The target is peptidase S14.

Target sequence: MSMQAPLLGPRDFEYPAIMLSGYVDHGMYLHFRNCLSSAPQQGLVVVEIATLGGDPEIARMMGEDIRFHSDLYPDRRLVFLGKTAVYSAGATFMSFFAAENRYLARGTRLMIHERIITRDIHLEGPLSTCIASLKATLHEIEASISIQNEGFANLILGSQVSMEELLNRAPENWYLEASEAQALGLIAAVI

Starting minibinder sequence: SNNEILVSALAEVVKEGEDILKEISEKYKEISPDDVYLIVTIRKEEDGSLSLSVRPYHGGVEL

Structure prediction before any mutation:
Amino acid sequence: MSMQAPLLGPRDFEYPAIMLSGYVDHGMYLHFRNCLSSAPQQGLVVVEIATLGGDPEIARMMGEDIRFHSDLYPDRRLVFLGKTAVYSAGATFMSFFAAENRYLARGTRLMIHERIITRDIHLEGPLSTCIASLKATLHEIEASISIQNEGFANLILGSQVSMEELLNRAPENWYLEASEAQALGLIAAVI
Amino acid sequence: SNNEILVSALAEVVKEGEDILKEISEKYKEISPDDVYLIVTIRKEEDGSLSLSVRPYHGGVEL
Repeated sequence: MSMQAPLLGPRDFEYPAIMLSGYVDHGMYLHFRNCLSSAPQQGLVVVEIATLGGDPEIARMMGEDIRFHSDLYPDRRLVFLGKTAVYSAGATFMSFFAAENRYLARGTRLMIHERIITRDIHLEGPLSTCIASLKATLHEIEASISIQNEGFANLILGSQVSMEELLNRAPENWYLEASEAQALGLIAAVI
Repeated sequence: SNNEILVSALAEVVKEGEDILKEISEKYKEISPDDVYLIVTIRKEEDGSLSLSVRPYHGGVEL
């Protein structure tokens, strides 16, 4: 495999080895794992997904499998193909593929958003232990923000999108059409 | 970002809790901090702002 993977054309996406659709959840993860295990162990493996979102932790689990296998097996090229919609957790999953291995079908929309802590926070207890619990909660949230920003950095690496621009747009849900995503360097090409 | 606002709010609540601890040690010498019970809430308001509350109690009575 060269240091820069070859650009793929439409015929390379005719028969995706792994086809995922629907909510990003435990069921999709089990299906993904089974398909990844039985897909070709060398050469091109297209992972096709259409999703309106789901559980970001499941997306990270699937994505870490992509990263792990891509690092371990350089002769196996795992390639992302988004169709119709790649929203929220779907964009998180896509970020685990190198930009050169990300493709969107014509007309597909990508949506990037900030993971928002929307629940009210309620803590109670004796003064000294409550202060410690508050500090623990603060540290947990700071760690979560750090993880999200690391994922955003992976998504935009090598693109024309700055972290500042991403962080400004993501809280209001940032929708991108496939051609716009390509123009910004977030994906290799539209097919 | 909304998460940065939340982190700021939590840090402010921690500081307020620590200020209460200091006030008790200085002004309420007969009250042990271990006997003070805190109720802490952070609520998102309709306008998107955060409402912060740190309420100390001793013997069921708000201090």

All structures and binding effects described here are computational predictions, not experimental measurements.

Q: What do the binder replacements L21F and R43L do to the starting design?

A: Predicted binding is reduced. Helix residue L21 originally rests against target L127, and strand residue R43 against target D120. The variant cannot be placed reliably, so contacts do not show whether the larger ring or the lost charge matters.

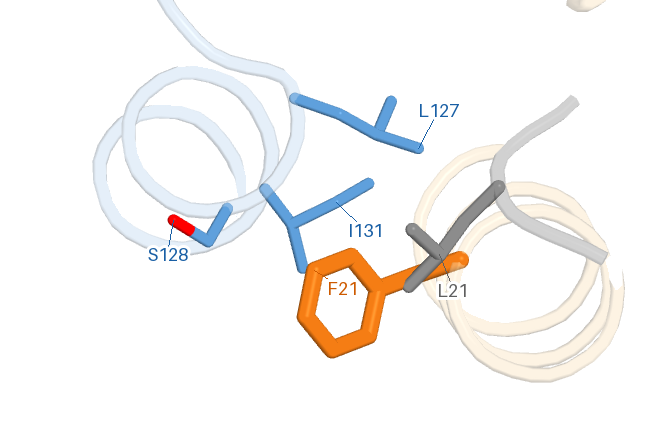
L21F near target L127, S128 and I131, with the old side chain gray, the new one orange and target residues blue. Throughout, dashed lines are the polar contacts of just the one model drawn; only those that persist from model to model count as bonds in the text.

Q: How does the starting design respond to V14E with R43T?

A: It ranks lower, with no dependable binding geometry. Binder V14 meets target L134 and K135 from the helix. Glutamate may be costly to bury beside leucine, though shortening binder R43 could also contribute.

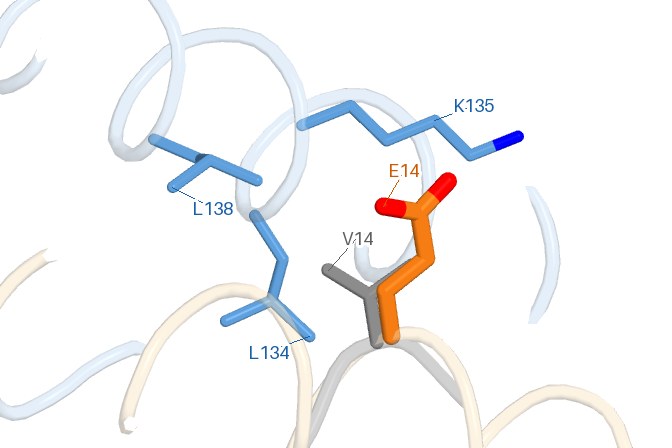
V14E beside target L134, K135 and L138.

Q: What about Y37L and R43K, both in the binder's second strand?

A: The pair is expected to hurt. Binder Y37 hydrogen-bonds to target E124 and lies along G125 and P126. Leucine lacks its ring and hydroxyl, while lysine keeps arginine's charge. Their new contacts are uncertain.

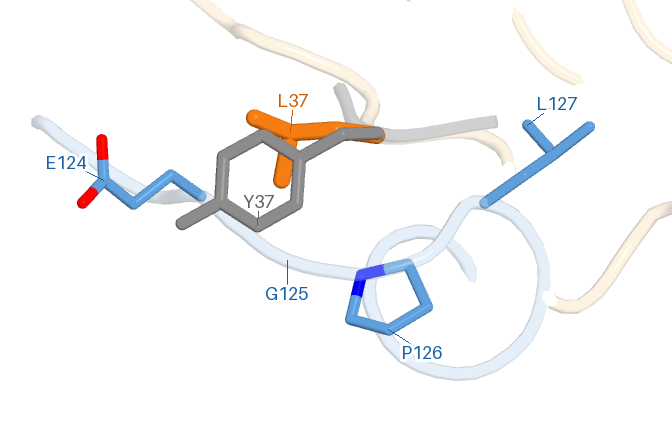
Y37L with target E124, G125, P126 and L127.

Q: What happens with V36D and K44R?

A: A weaker binder is expected. In the binder's loop, V36 touches target L127 and shares a backbone hydrogen bond with it, while strand residue K44 bonds to target D120. Aspartate may suit the leucine poorly, but no trustworthy complex emerges to confirm this.

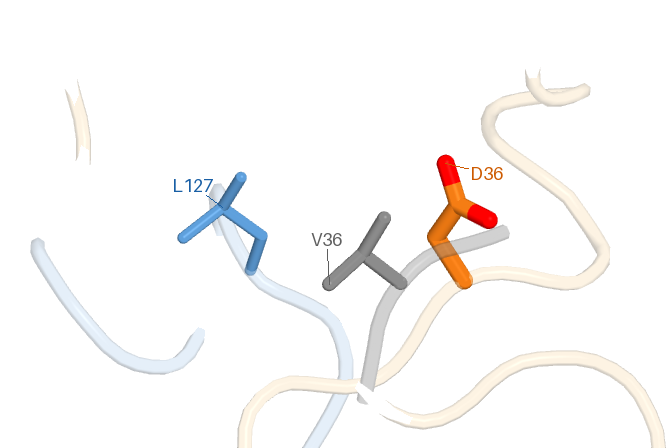
V36D next to target L127.

Q: How do S1K and G17Y fare?

A: They rank lower, leaving the starting sequence as the working design. Binder S1 hydrogen-bonds to target E114, and helix residue G17 only grazes target L127 and I131. Tyrosine might crowd that space, although the variant's placement is unresolved.

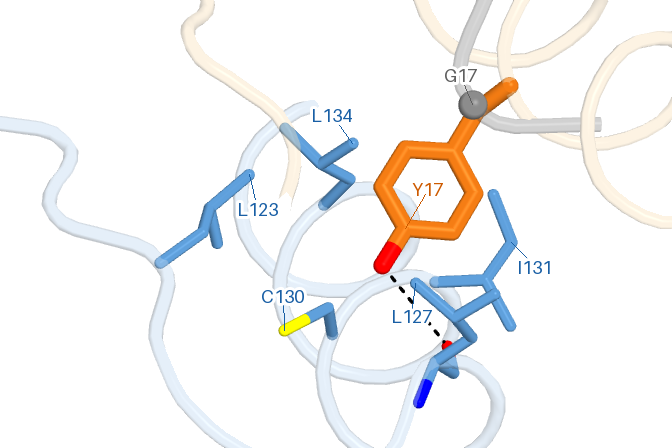
G17Y among target L123, L127, C130, I131 and L134.

Q: What follows from E18L and L38I?

A: Predicted binding is greatly improved, and both replacements enter the working design. Binder position 18 trades a salt bridge with target K135 for packing against I131, L134 and K135. Binder I38, like the leucine before it, bonds to the backbone of target G125 and touches L127 and C130.

The binder also shifts, bringing its V14 against target L138 and its L21 against target C130, while its L6 leaves target I117 and I141. A better nonpolar fit is plausible, but neither replacement can be credited alone.

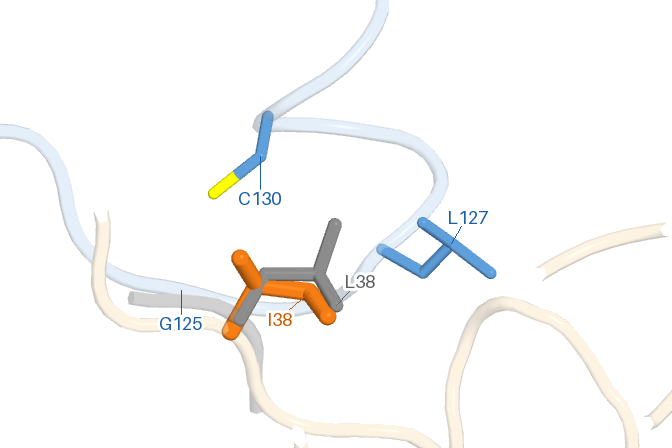
L38I beside target G125, L127 and C130.

Q: How do I5V and P33W affect this working design?

A: It ranks far lower. Binder I5 only brushes target R115 and I116, whereas loop residue P33 nestles against target L127 and S128. Tryptophan may be too bulky there, but the model gives no reliable arrangement.

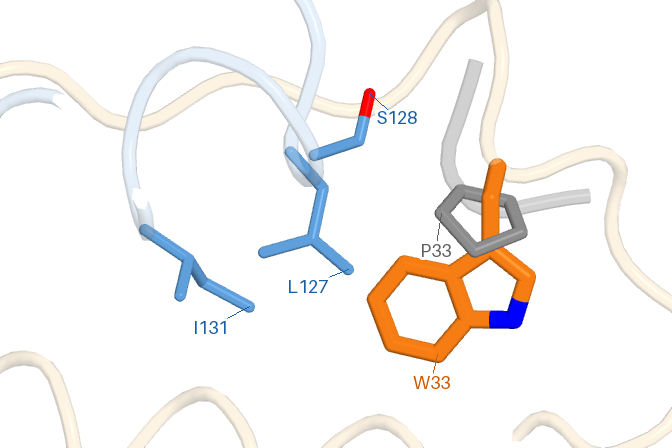
P33W near target L127, S128 and I131.

Q: What if P33Q is paired with I42W?

A: Predicted binding is sharply reduced, and the new contacts are unknown. Binder I42 pairs with target I121 through the backbone and packs against it. A large ring could disturb that strand pairing, and glutamine could alter the loop.

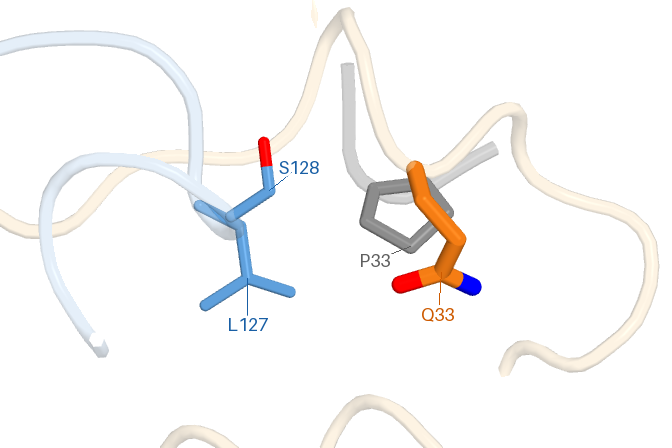
P33Q with target L127 and S128.

Q: And D34L with I42Y?

A: This is expected to be a much weaker binder, with no clear bound position. Leucine lacks the polar group of binder D34, which hydrogen-bonds to target S128. Another aromatic replaces binder I42, suggesting limited room beside target I121 without isolating that cause.

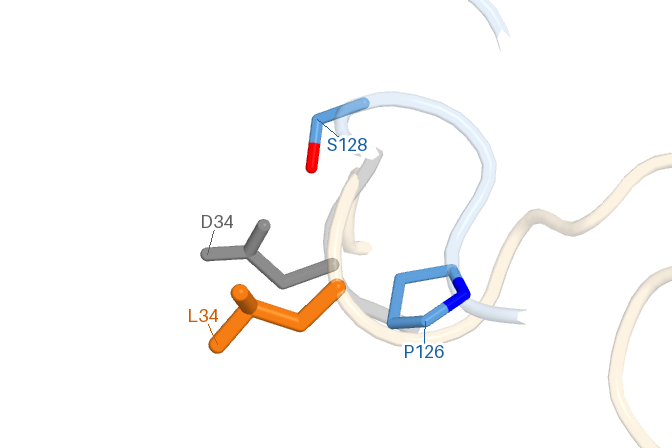
D34L beside target P126 and S128.

Q: What do L10I and L21R do in the binder's helix?

A: Predicted binding is essentially unchanged, and neither is kept. Binder position 10 moves from target I117 and I141 to I121, L134 and L138. Binder R21 retains target L127 and hydrogen-bonds to S128, giving up C130, I131 and L134. New polar contacts in the shifted complex may offset lost packing.

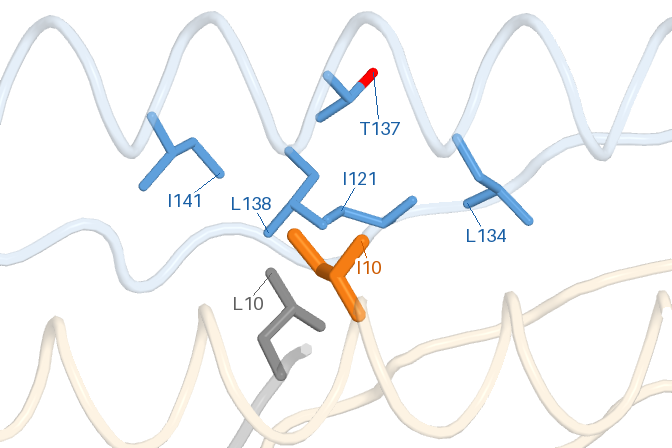
L10I among target I121, L134, L138 and I141.

Q: How does a trial of L6V and L21D turn out?

A: It ranks far lower and yields no convincing complex. Binder L6, in the first strand, contacts target E114, I116 and P171. Binder L21 occupies the nonpolar patch around target L127, where a short, charged aspartate is probably unwelcome.

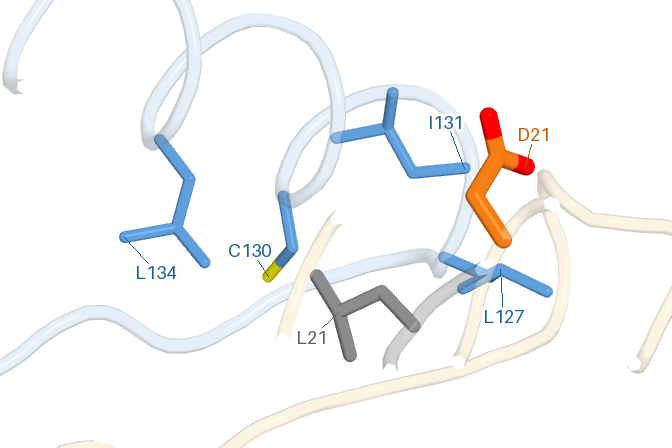
L21D with target L127, C130, I131 and L134.

Q: What is the effect of V14L with L21F?

A: These replacements are expected to hurt considerably. Binder V14 sits against target L138 and I141, and binder L21 lies further along the same target helix. Enlarging both may prevent close packing, though the resulting geometry is uncertain.

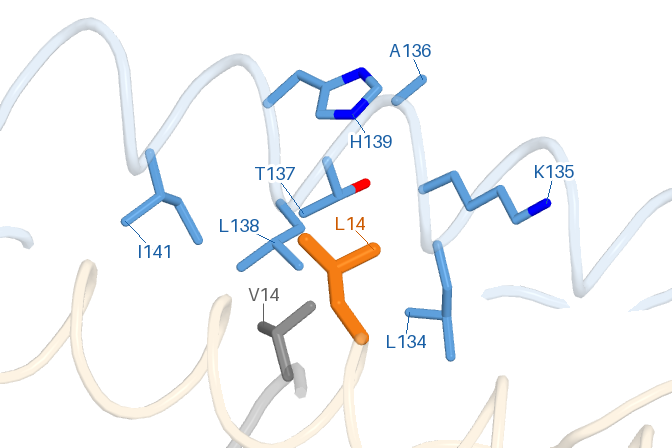
V14L near target L134, K135, L138 and I141.

Q: What happens when L18E accompanies L21K?

A: The variant ranks about level and is not adopted. As the binder shifts, its E18 regains the salt bridge to target K135 and still touches I131. Binder K21 lies against target L127 and I131 and hydrogen-bonds to S128. Leucine at 18 therefore seems dispensable in this setting, despite its part in the earlier gain.

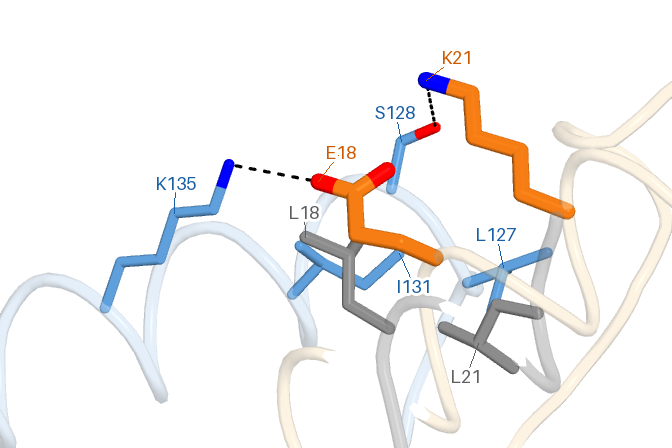
L21K and L18E with target L127, S128, I131 and K135.

Q: How do L21P and I38V compare with the working design?

A: Predicted binding is about the same, so the working design stays. Binder V38 preserves the contacts with target G125, L127 and C130. Binder P21 keeps target L127 and I131 but loses C130 and L134. Proline usually strains a helix, and the contacts do not explain its tolerance here.

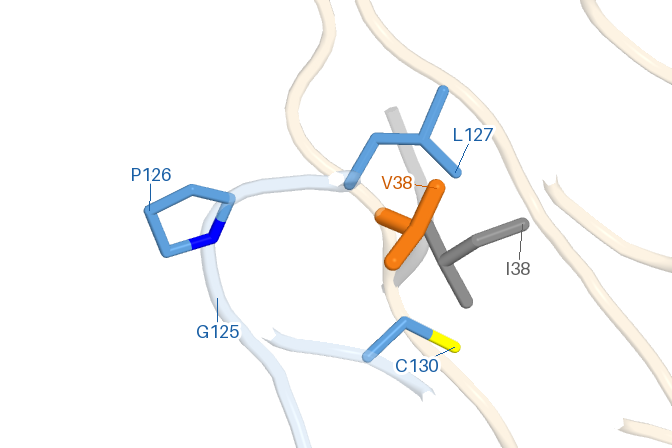
I38V beside target G125, P126, L127 and C130.

Q: What comes of P33D and V40L?

A: The variant ranks far higher and becomes the working design. Binder D33 keeps proline's packing on target L127 and S128 and extends backbone hydrogen bonding from L127 to S128 as well. Binder L40 retains the backbone bond to target L123 and now also packs against it. Elsewhere, binder N3 gains a backbone bond to target R119, although binder K22 approaches the like-charged target K135.

Removing proline may free the loop's backbone, while the longer leucine may fill space beside the paired strands. This trial cannot separate the two effects.

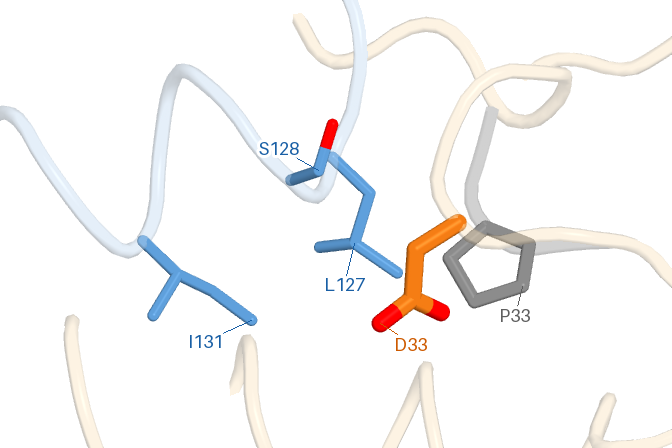
P33D near target L127, S128 and I131.

Q: What do V7A and L21K do to this working design?

A: A much weaker binder is expected. Binder V7 fits among target E114, R115, I116 and I145, with a backbone bond to R115; alanine merely skims L138 and I145. Binder K21 loses target C130, and binder N3 and I5 lose their backbone bonds as the chain shifts. Since lysine at 21 is tolerated in an earlier pairing, suspicion falls on the smaller alanine, without proof.

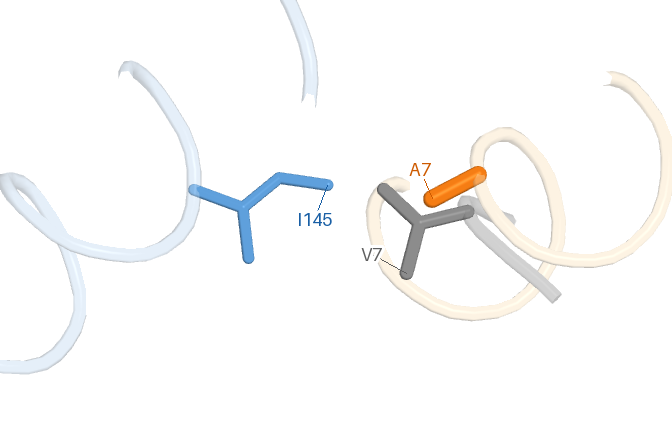
V7A next to target I145.

Q: What results from I5K and L40V?

A: Predicted binding is greatly reduced, and neither is carried forward. Binder I5 bonds to the backbone of target I117, whereas lysine finds no lasting contact. Binder V40 keeps its backbone bond to target L123 but loses the packing. Both binder strands may be loosened.

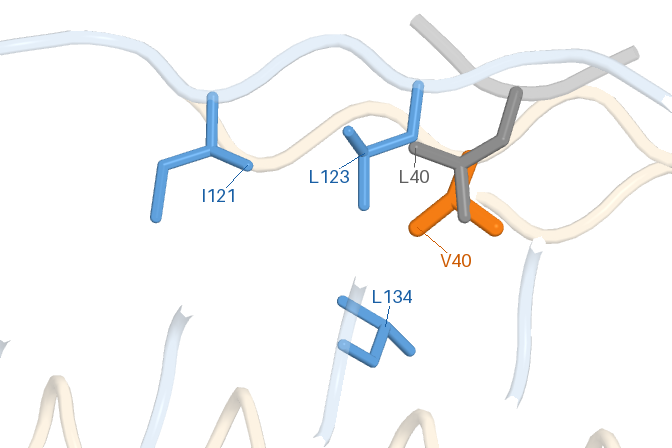
L40V among target I121, L123 and L134.

The best design overall carries E18L, P33D, L38I and V40L, and ranks far higher than the start.

Final sequence: SNNEILVSALAEVVKEGLDILKEISEKYKEISDDDVYIILTIRKEEDGSLSLSVRPYHGGVEL

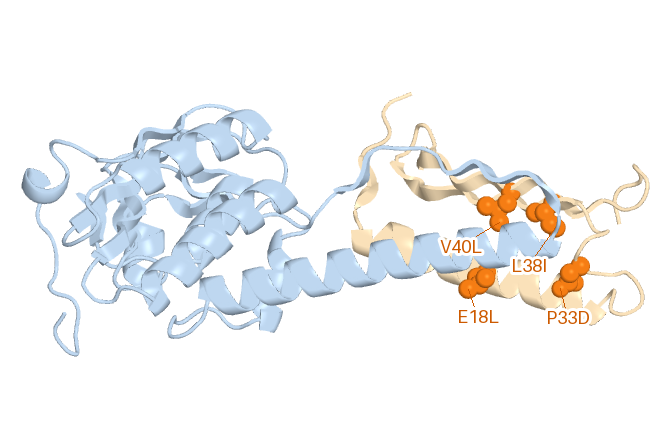
The final complex, with the target pale blue, the binder pale orange and side chains that differ from the start as orange spheres.

The predictions favor a binder that pairs with the target's backbone and covers the nonpolar helix face beside it. Binder I38, L40 and I42 pair with target G125, L123 and I121, supported by aliphatic side chains. Binder N3, I5 and V7 add backbone bonds to target R119, I117 and R115. Binder D33, D34 and V36 hold target L127 and S128, and binder Y37 offers a ring and a hydrogen bond to target E124.

Along the binder's helix, valine at 7 and 14 and leucine at 10, 18 and 21 suit the surface from target L127 to I145. Positions 18 and 21 can also take long charged side chains that reach polar partners. With the caution that every replacement is tested in a pair, the predictions argue against aromatics at binder positions 17, 21, 33 and 42, acidic residues at 14, 21 and 36, lysine at 5, and shrinking 7 or 40.